The target was the putative soluble quinone reductase of Mesorhizobium alhagi.

Target sequence: MTVVTYQTKPTSNQPVVRVLGLTGSLRSQSVNRALMSAAHELKPDDMQIMDHAGLDQLPYFNEDVETEGDPTTVQALKSALHSVDALLIVTPEYNSGVPAVLKNAIDWASRGASLLKEMPVALMSASPSPMGGQRAQLQFRQTLTGIGAHVLPAPDILIGSAPQRFDADLRLSDEPTRKLVARHLVRLRDWTLALGALRLHLKEAA

Starting nanobody binder, numbered sequentially: EVQLVESGGGVVQPGGSLRLSCVASRILDSDSVMAWYRQTPGNQRDWLATIYSNGVTLYADSVKGRFTVSRDNAKNTVYLQMNSLRPEDTALYYCRDLWGDYWGQGTLVTVSS

In silico complex, binder last:
Amino acid sequence: MTVVTYQTKPTSNQPVVRVLGLTGSLRSQSVNRALMSAAHELKPDDMQIMDHAGLDQLPYFNEDVETEGDPTTVQALKSALHSVDALLIVTPEYNSGVPAVLKNAIDWASRGASLLKEMPVALMSASPSPMGGQRAQLQFRQTLTGIGAHVLPAPDILIGSAPQRFDADLRLSDEPTRKLVARHLVRLRDWTLALGALRLHLKEAA
Amino acid sequence: EVQLVESGGGVVQPGGSLRLSCVASRILDSDSVMAWYRQTPGNQRDWLATIYSNGVTLYADSVKGRFTVSRDNAKNTVYLQMNSLRPEDTALYYCRDLWGDYWGQGTLVTVSS
């Protein structure tokens, strides 16, 4: 059996890992939006993150609507997913679970071309509670695993007591937390590259 | 590095139209995603529209039906056609390359009678 060996690419020739960012909080002063902003600040140089706007404009998933053709807002979400290597989801925890806006986006995105199948995914959450949104993340892992996505394994990024970790301008100011976020994004990049290499290997073996 | 140059701003009466252009210093290719934003004094930049490389568009509710984003990859240019302009559309308008997070310097649109 020939093992495919993947070398560390030179910095000047290293491909950029493209990540779609989804934030599950719609309000402008959300610590979860602030956490996504921190991800943009702390990402490695070979990663780009594009936030998807307009999640609140998706109609509720409805097979009758789907049968008539994907609405423009759904087409935009699917186009964004088609253009990326990985997904970063920053979610609050609402009522011990996943926010409706994120669940609806995933419901639409799972239809048709299986855009989430084998998708590398990282999760982050922030909450005023010491638990940092843990239950929302557990539910999301179950959903995404069921769709066939590849959620980055532990350790989880669960930012408890979140208002104390951000300054008055909603910038992530807690240095230990900043290091955890930065490391998580490096892990997402490496996860994405590893899974890409695996898919190439399996395609060649077929 | 990507440079983005917006143009086409100006003074227009309510109900009027303007077409903004954004010229990119890099080739707009199959992976480019471009967006328009606007900013009024004392406020953050508001997202208006996104256009994906496959031509799919997405609009903020405040401009849906009045504004149209389009792209001409051969000219490395993105356009924003603004119709039925209102005084509240008065703002500095920015083009943004969403990959790489590059912004233009902005073009001013003033809607006044």

All structures were computed rather than measured, so every effect on binding is a prediction.

## Round 1

Y52->M + V56->W ranked far worse than the starting design, and no reliable binding mode emerged. In the binder's CDR2, Y52 had hydrogen-bonded to target H52 and lain against helix residues A76, S79 and A80, while V56 touched target Q75 and A76. Methionine lacks the ring and hydroxyl, and tryptophan may have crowded the helix.

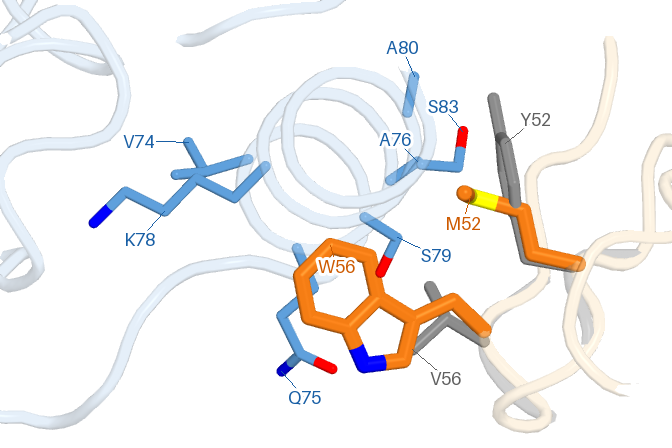
Y52->M + V56->W on the earlier pose near target Q75, A76, S79 and A80, with old side chains gray, new ones orange and target residues blue. Each close-up shows one of several predicted models, with close polar atoms joined by dashes; the text follows the consensus of the predictions, so the two can differ.

## Round 2

With N54->D + W99->Y, the modelled interaction became much weaker and its geometry uncertain. Binder N54 had hydrogen-bonded to target S79, and W99 in CDR3 had covered target R18, Q48, M50 and V84. Aspartate cannot donate a side-chain hydrogen bond and tyrosine offers a smaller ring, so either could have been responsible.

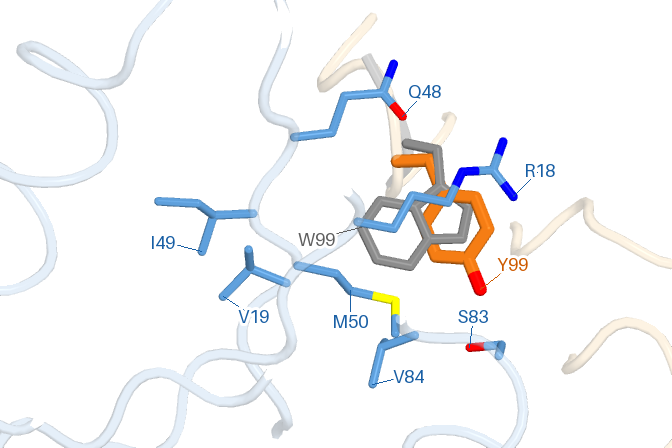
W99->Y, overlaid on the earlier pose, near target R18, Q48, M50 and V84.

## Round 3

S53->P + L58->K, both in CDR2, ranked far worse and could not be placed reliably. Binder S53 had no stable contact, but proline could have distorted the loop between Y52 and N54. Lysine put a positive charge where leucine had rested on target T73 and A76.

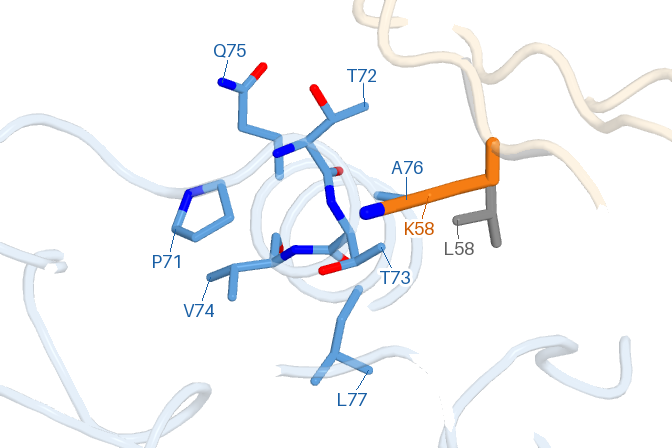
L58->K, overlaid on the earlier pose, near target T73 and A76.

## Round 4

V33->I + Y52->M greatly weakened the modelled interaction, leaving no dependable pose. Isoleucine added only a methylene where V33, in the binder's CDR1, met target M50. The recurrence of Y52->M pointed toward the lost tyrosine, although that substitution was not tested alone.

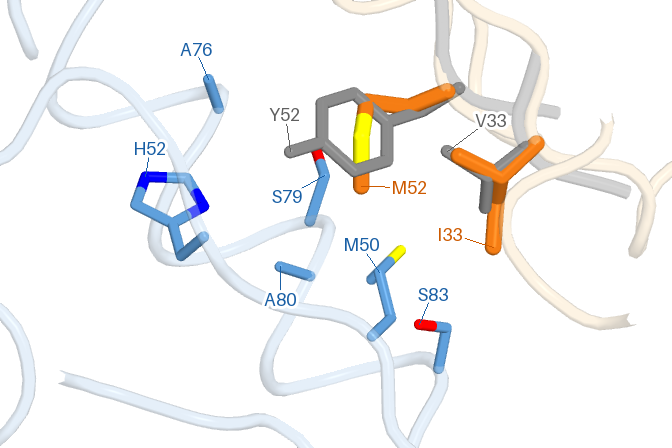
V33->I + Y52->M, overlaid on the earlier pose, near target M50, H52 and A76.

## Round 5

The Y52->L + W99->D variant ranked far worse, with its placement unresolved. Both aromatic contact residues of the binder were replaced at once. Leucine could not hydrogen-bond to target H52, and a short, charged aspartate seemed a poor cover for target M50 and V84.

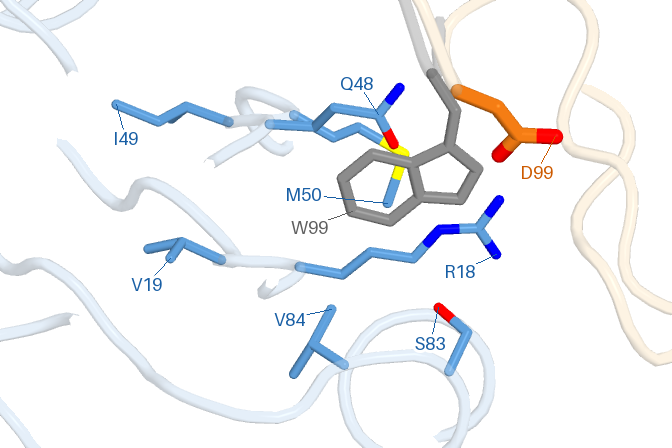
W99->D, overlaid on the earlier pose, near target R18, M50 and V84.

## Round 6

After Y52->I + G100->D, the modelled interaction was far weaker and no convincing complex formed. Branched isoleucine probably could not reproduce the tyrosine's flat contact with the target helix. Binder G100 had only grazed target Q48, though replacing glycine could also have restricted the CDR3 backbone.

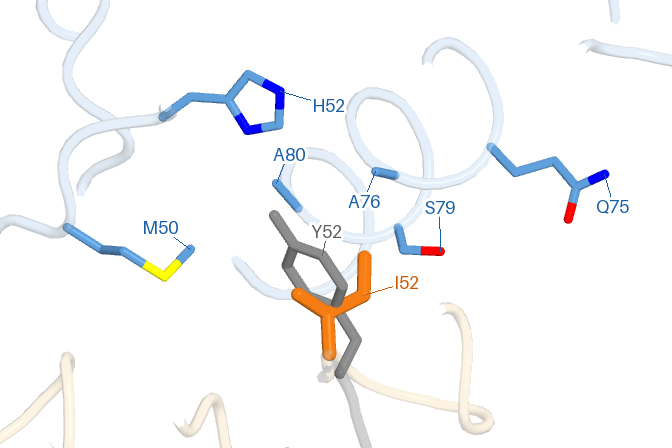
Y52->I, overlaid on the earlier pose, near target H52, A76, S79 and A80.

## Round 7

D31->W + L98->S ranked far worse and yielded no trustworthy pose. Binder D31, in CDR1, had formed a salt bridge with target R18, which neutral tryptophan could not make. In CDR3, serine removed most of the side chain that L98 had laid against target M50.

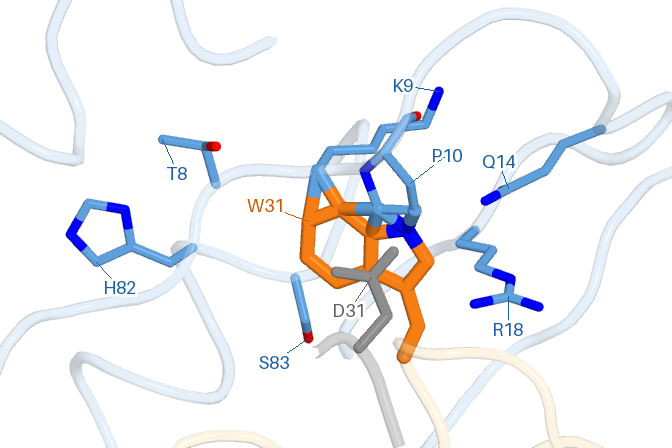
D31->W near target R18, H82 and S83.

## Round 8

V56->Y + Y59->T made the modelled interaction much weaker and left the orientation uncertain. Binder Y59 had hydrogen-bonded to target Q57 through a backbone interaction, which threonine could in principle retain. As in round 1, a large ring at binder position 56 may have fitted poorly against target Q75 and A76.

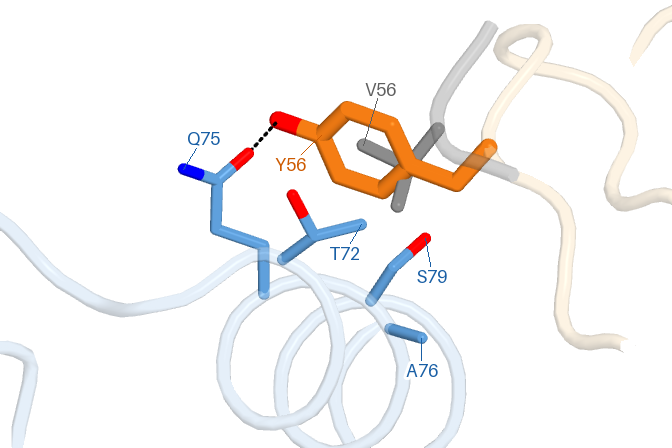
V56->Y near target Q75, A76 and S79.

## Round 9

L98->Q + W99->K ranked far worse, without a credible docked arrangement. Both binder residues had contacted target M50. Lysine removed the broad indole surface and would have brought a positive charge near target R18, a plausible penalty that could not be separated from the glutamine's effect.

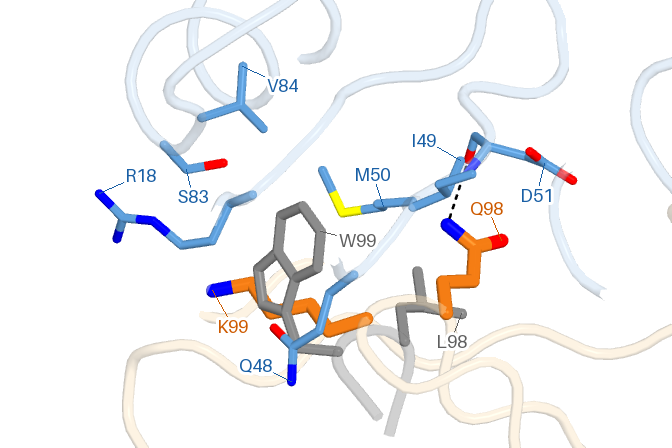
L98->Q + W99->K near target R18, Q48, M50 and V84.

## Round 10

D29->N + L98->E ranked better and became the running best. Binder position 29, in CDR1, made no stable contact before or after. E98 lay against target M50 as leucine had, presumably through its methylene groups. No new interaction accounted for the gain, and neither substitution could be credited alone.

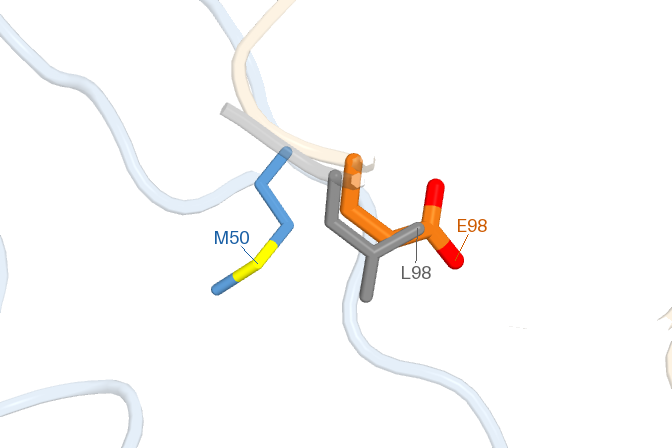
L98->E beside target M50.

## Round 11

Adding L58->D + G100->E strengthened the modelled interaction, and both were carried into the running best. Binder D58 kept contact with target A76 but not T73, while E100 had no stable partner in place of glycine's marginal touch on target Q48.

Elsewhere, binder V56 gained contact with target S79, and W99 with target S83. Binder Y52 left target A76, and backbone hydrogen bonds were lost from binder Y59 to target Q57 and from W99 to target Q48. A shift in seating may have helped, but these mixed changes gave no clear explanation.

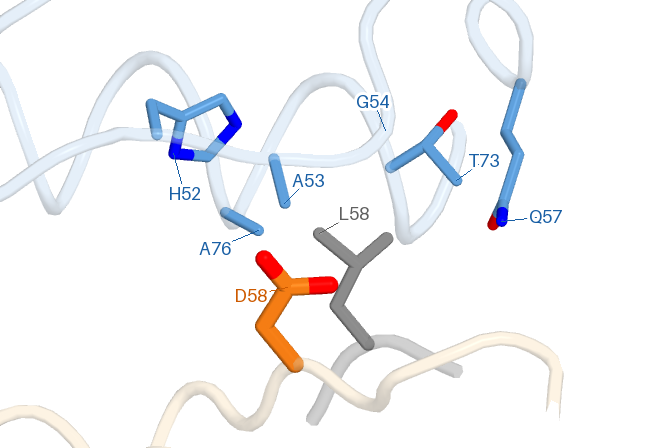
L58->D near target Q57, T73 and A76.

## Round 12

V33->K + N54->Q ranked far worse than the running best and had no well-defined pose. Binder V33 had only brushed target M50 and S83, and lysine introduced length and charge there. Glutamine kept the amide of N54, but its extra methylene may have misaligned the hydrogen bond to target S79.

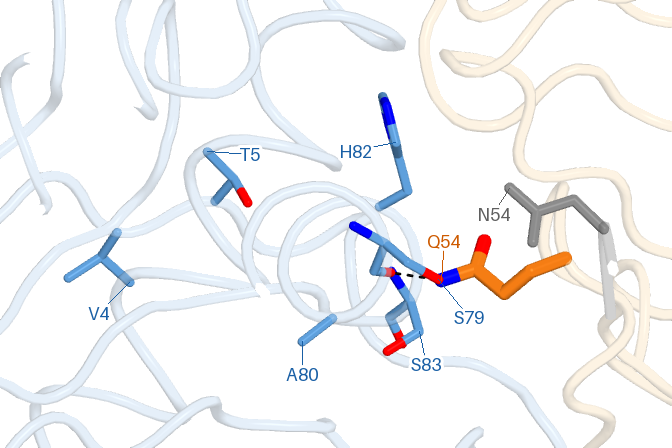
N54->Q, near target V4, S79 and S83.

## Round 13

D31->E + T57->D left the ranking essentially unchanged and was not retained. Binder D31 had by then been only marginally in contact with target R18, whereas the longer glutamate lay against it and formed a salt bridge. Binder position 57, in CDR2, still just skimmed target A76. Framework residue D61 lost its hydrogen bond to target Q57, possibly offsetting the salt bridge.

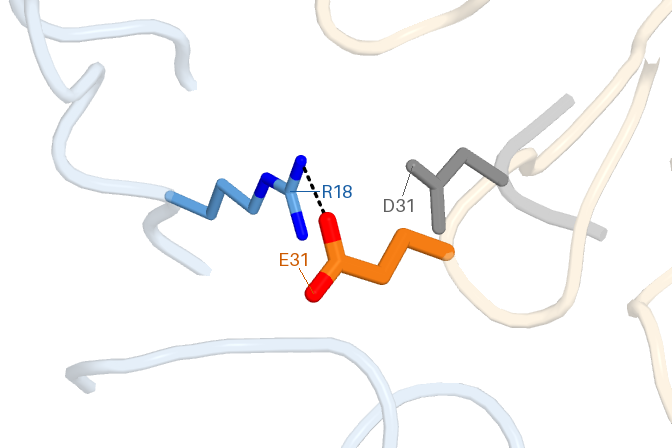
D31->E beside target R18.

## Round 14

With N54->G + E98->A, the modelled interaction became far weaker. Glycine abolished the hydrogen bond to target S79, while alanine still reached target M50. Binder V56 lost target S79 and W99 lost target S83, reversing the contact gains of round 11. Binder Y52 regained target A76 and its hydrogen bond to H52, and binder W47 met target G54, but these evidently did not compensate.

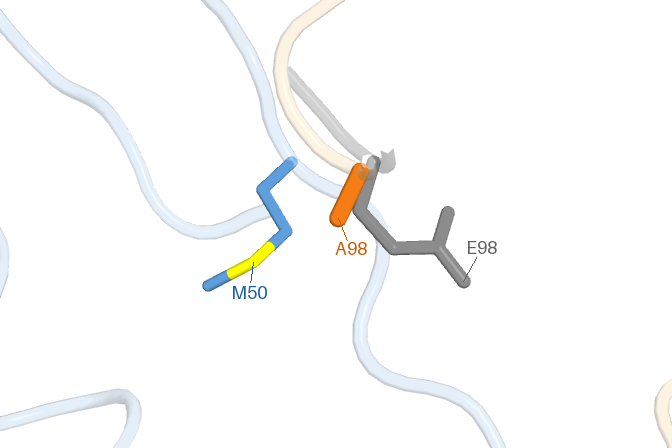
E98->A beside target M50, with the old binder overlaid on the new pose.

## Round 15

D58->Y + R96->E ranked far worse, and the binder could not be positioned with confidence. Tyrosine may have been too bulky where binder D58 met target A76. R96, in CDR3, had scarcely contacted target Q48, so any effect of reversing its charge may have been indirect, perhaps through loop shape.

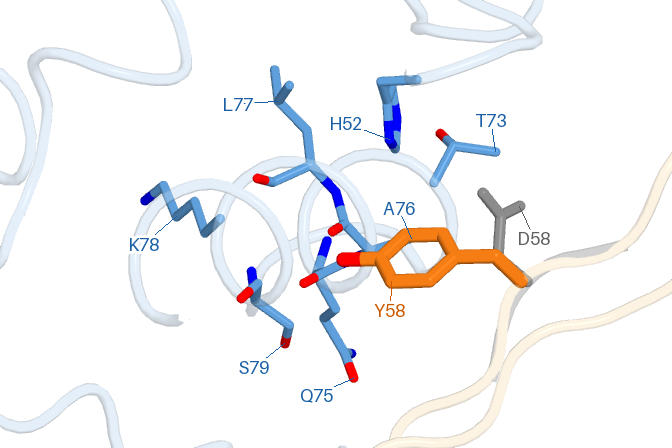
D58->Y, overlaid on the earlier pose, near target T73, Q75 and A76.

## Final design and target preferences

The best design came from round 11 and carried D29->N + L58->D + L98->E + G100->E. It ranked far better than the start, with moderate confidence in its predicted interface.

Final sequence: EVQLVESGGGVVQPGGSLRLSCVASRILNSDSVMAWYRQTPGNQRDWLATIYSNGVTDYADSVKGRFTVSRDNAKNTVYLQMNSLRPEDTALYYCRDEWEDYWGQGTLVTVSS

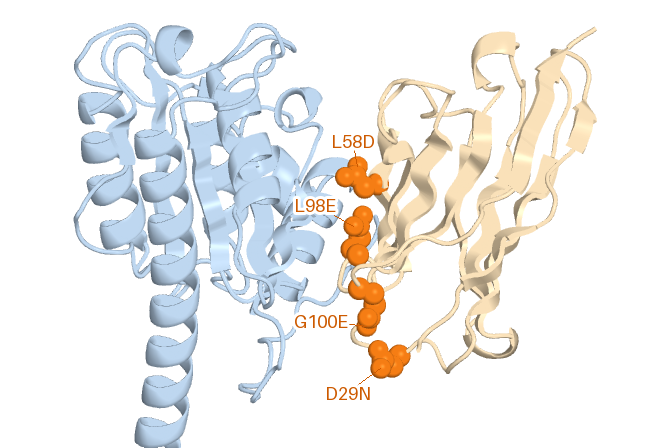
The final complex, with the target pale blue, the binder pale orange and side chains differing from the start as orange spheres.

Because substitutions came in pairs, the preferences at single positions remained inferences. Against the target helix, the predictions favored binder Y52 on S79 and A80, a short amide at binder position 54 hydrogen-bonding to S79, and compact V56 on Q75, A76, S79 and the nearby V4. Binder position 58 accepted leucine or aspartate beside target A76, with aspartate in the best design.

On the adjoining strands, they favored the broad ring of binder W99 across target R18, Q48 and M50, reaching S83 and V84, with E98 also against M50. The binder's framework added W47 on target A53 and D61 hydrogen-bonded to target Q57. A salt bridge to target R18 appeared dispensable.

The predictions argued against replacing binder Y52, N54 or W99, placing large rings at binder positions 56 or 58, and introducing lysine at the interface, since every variant that did so ranked far worse.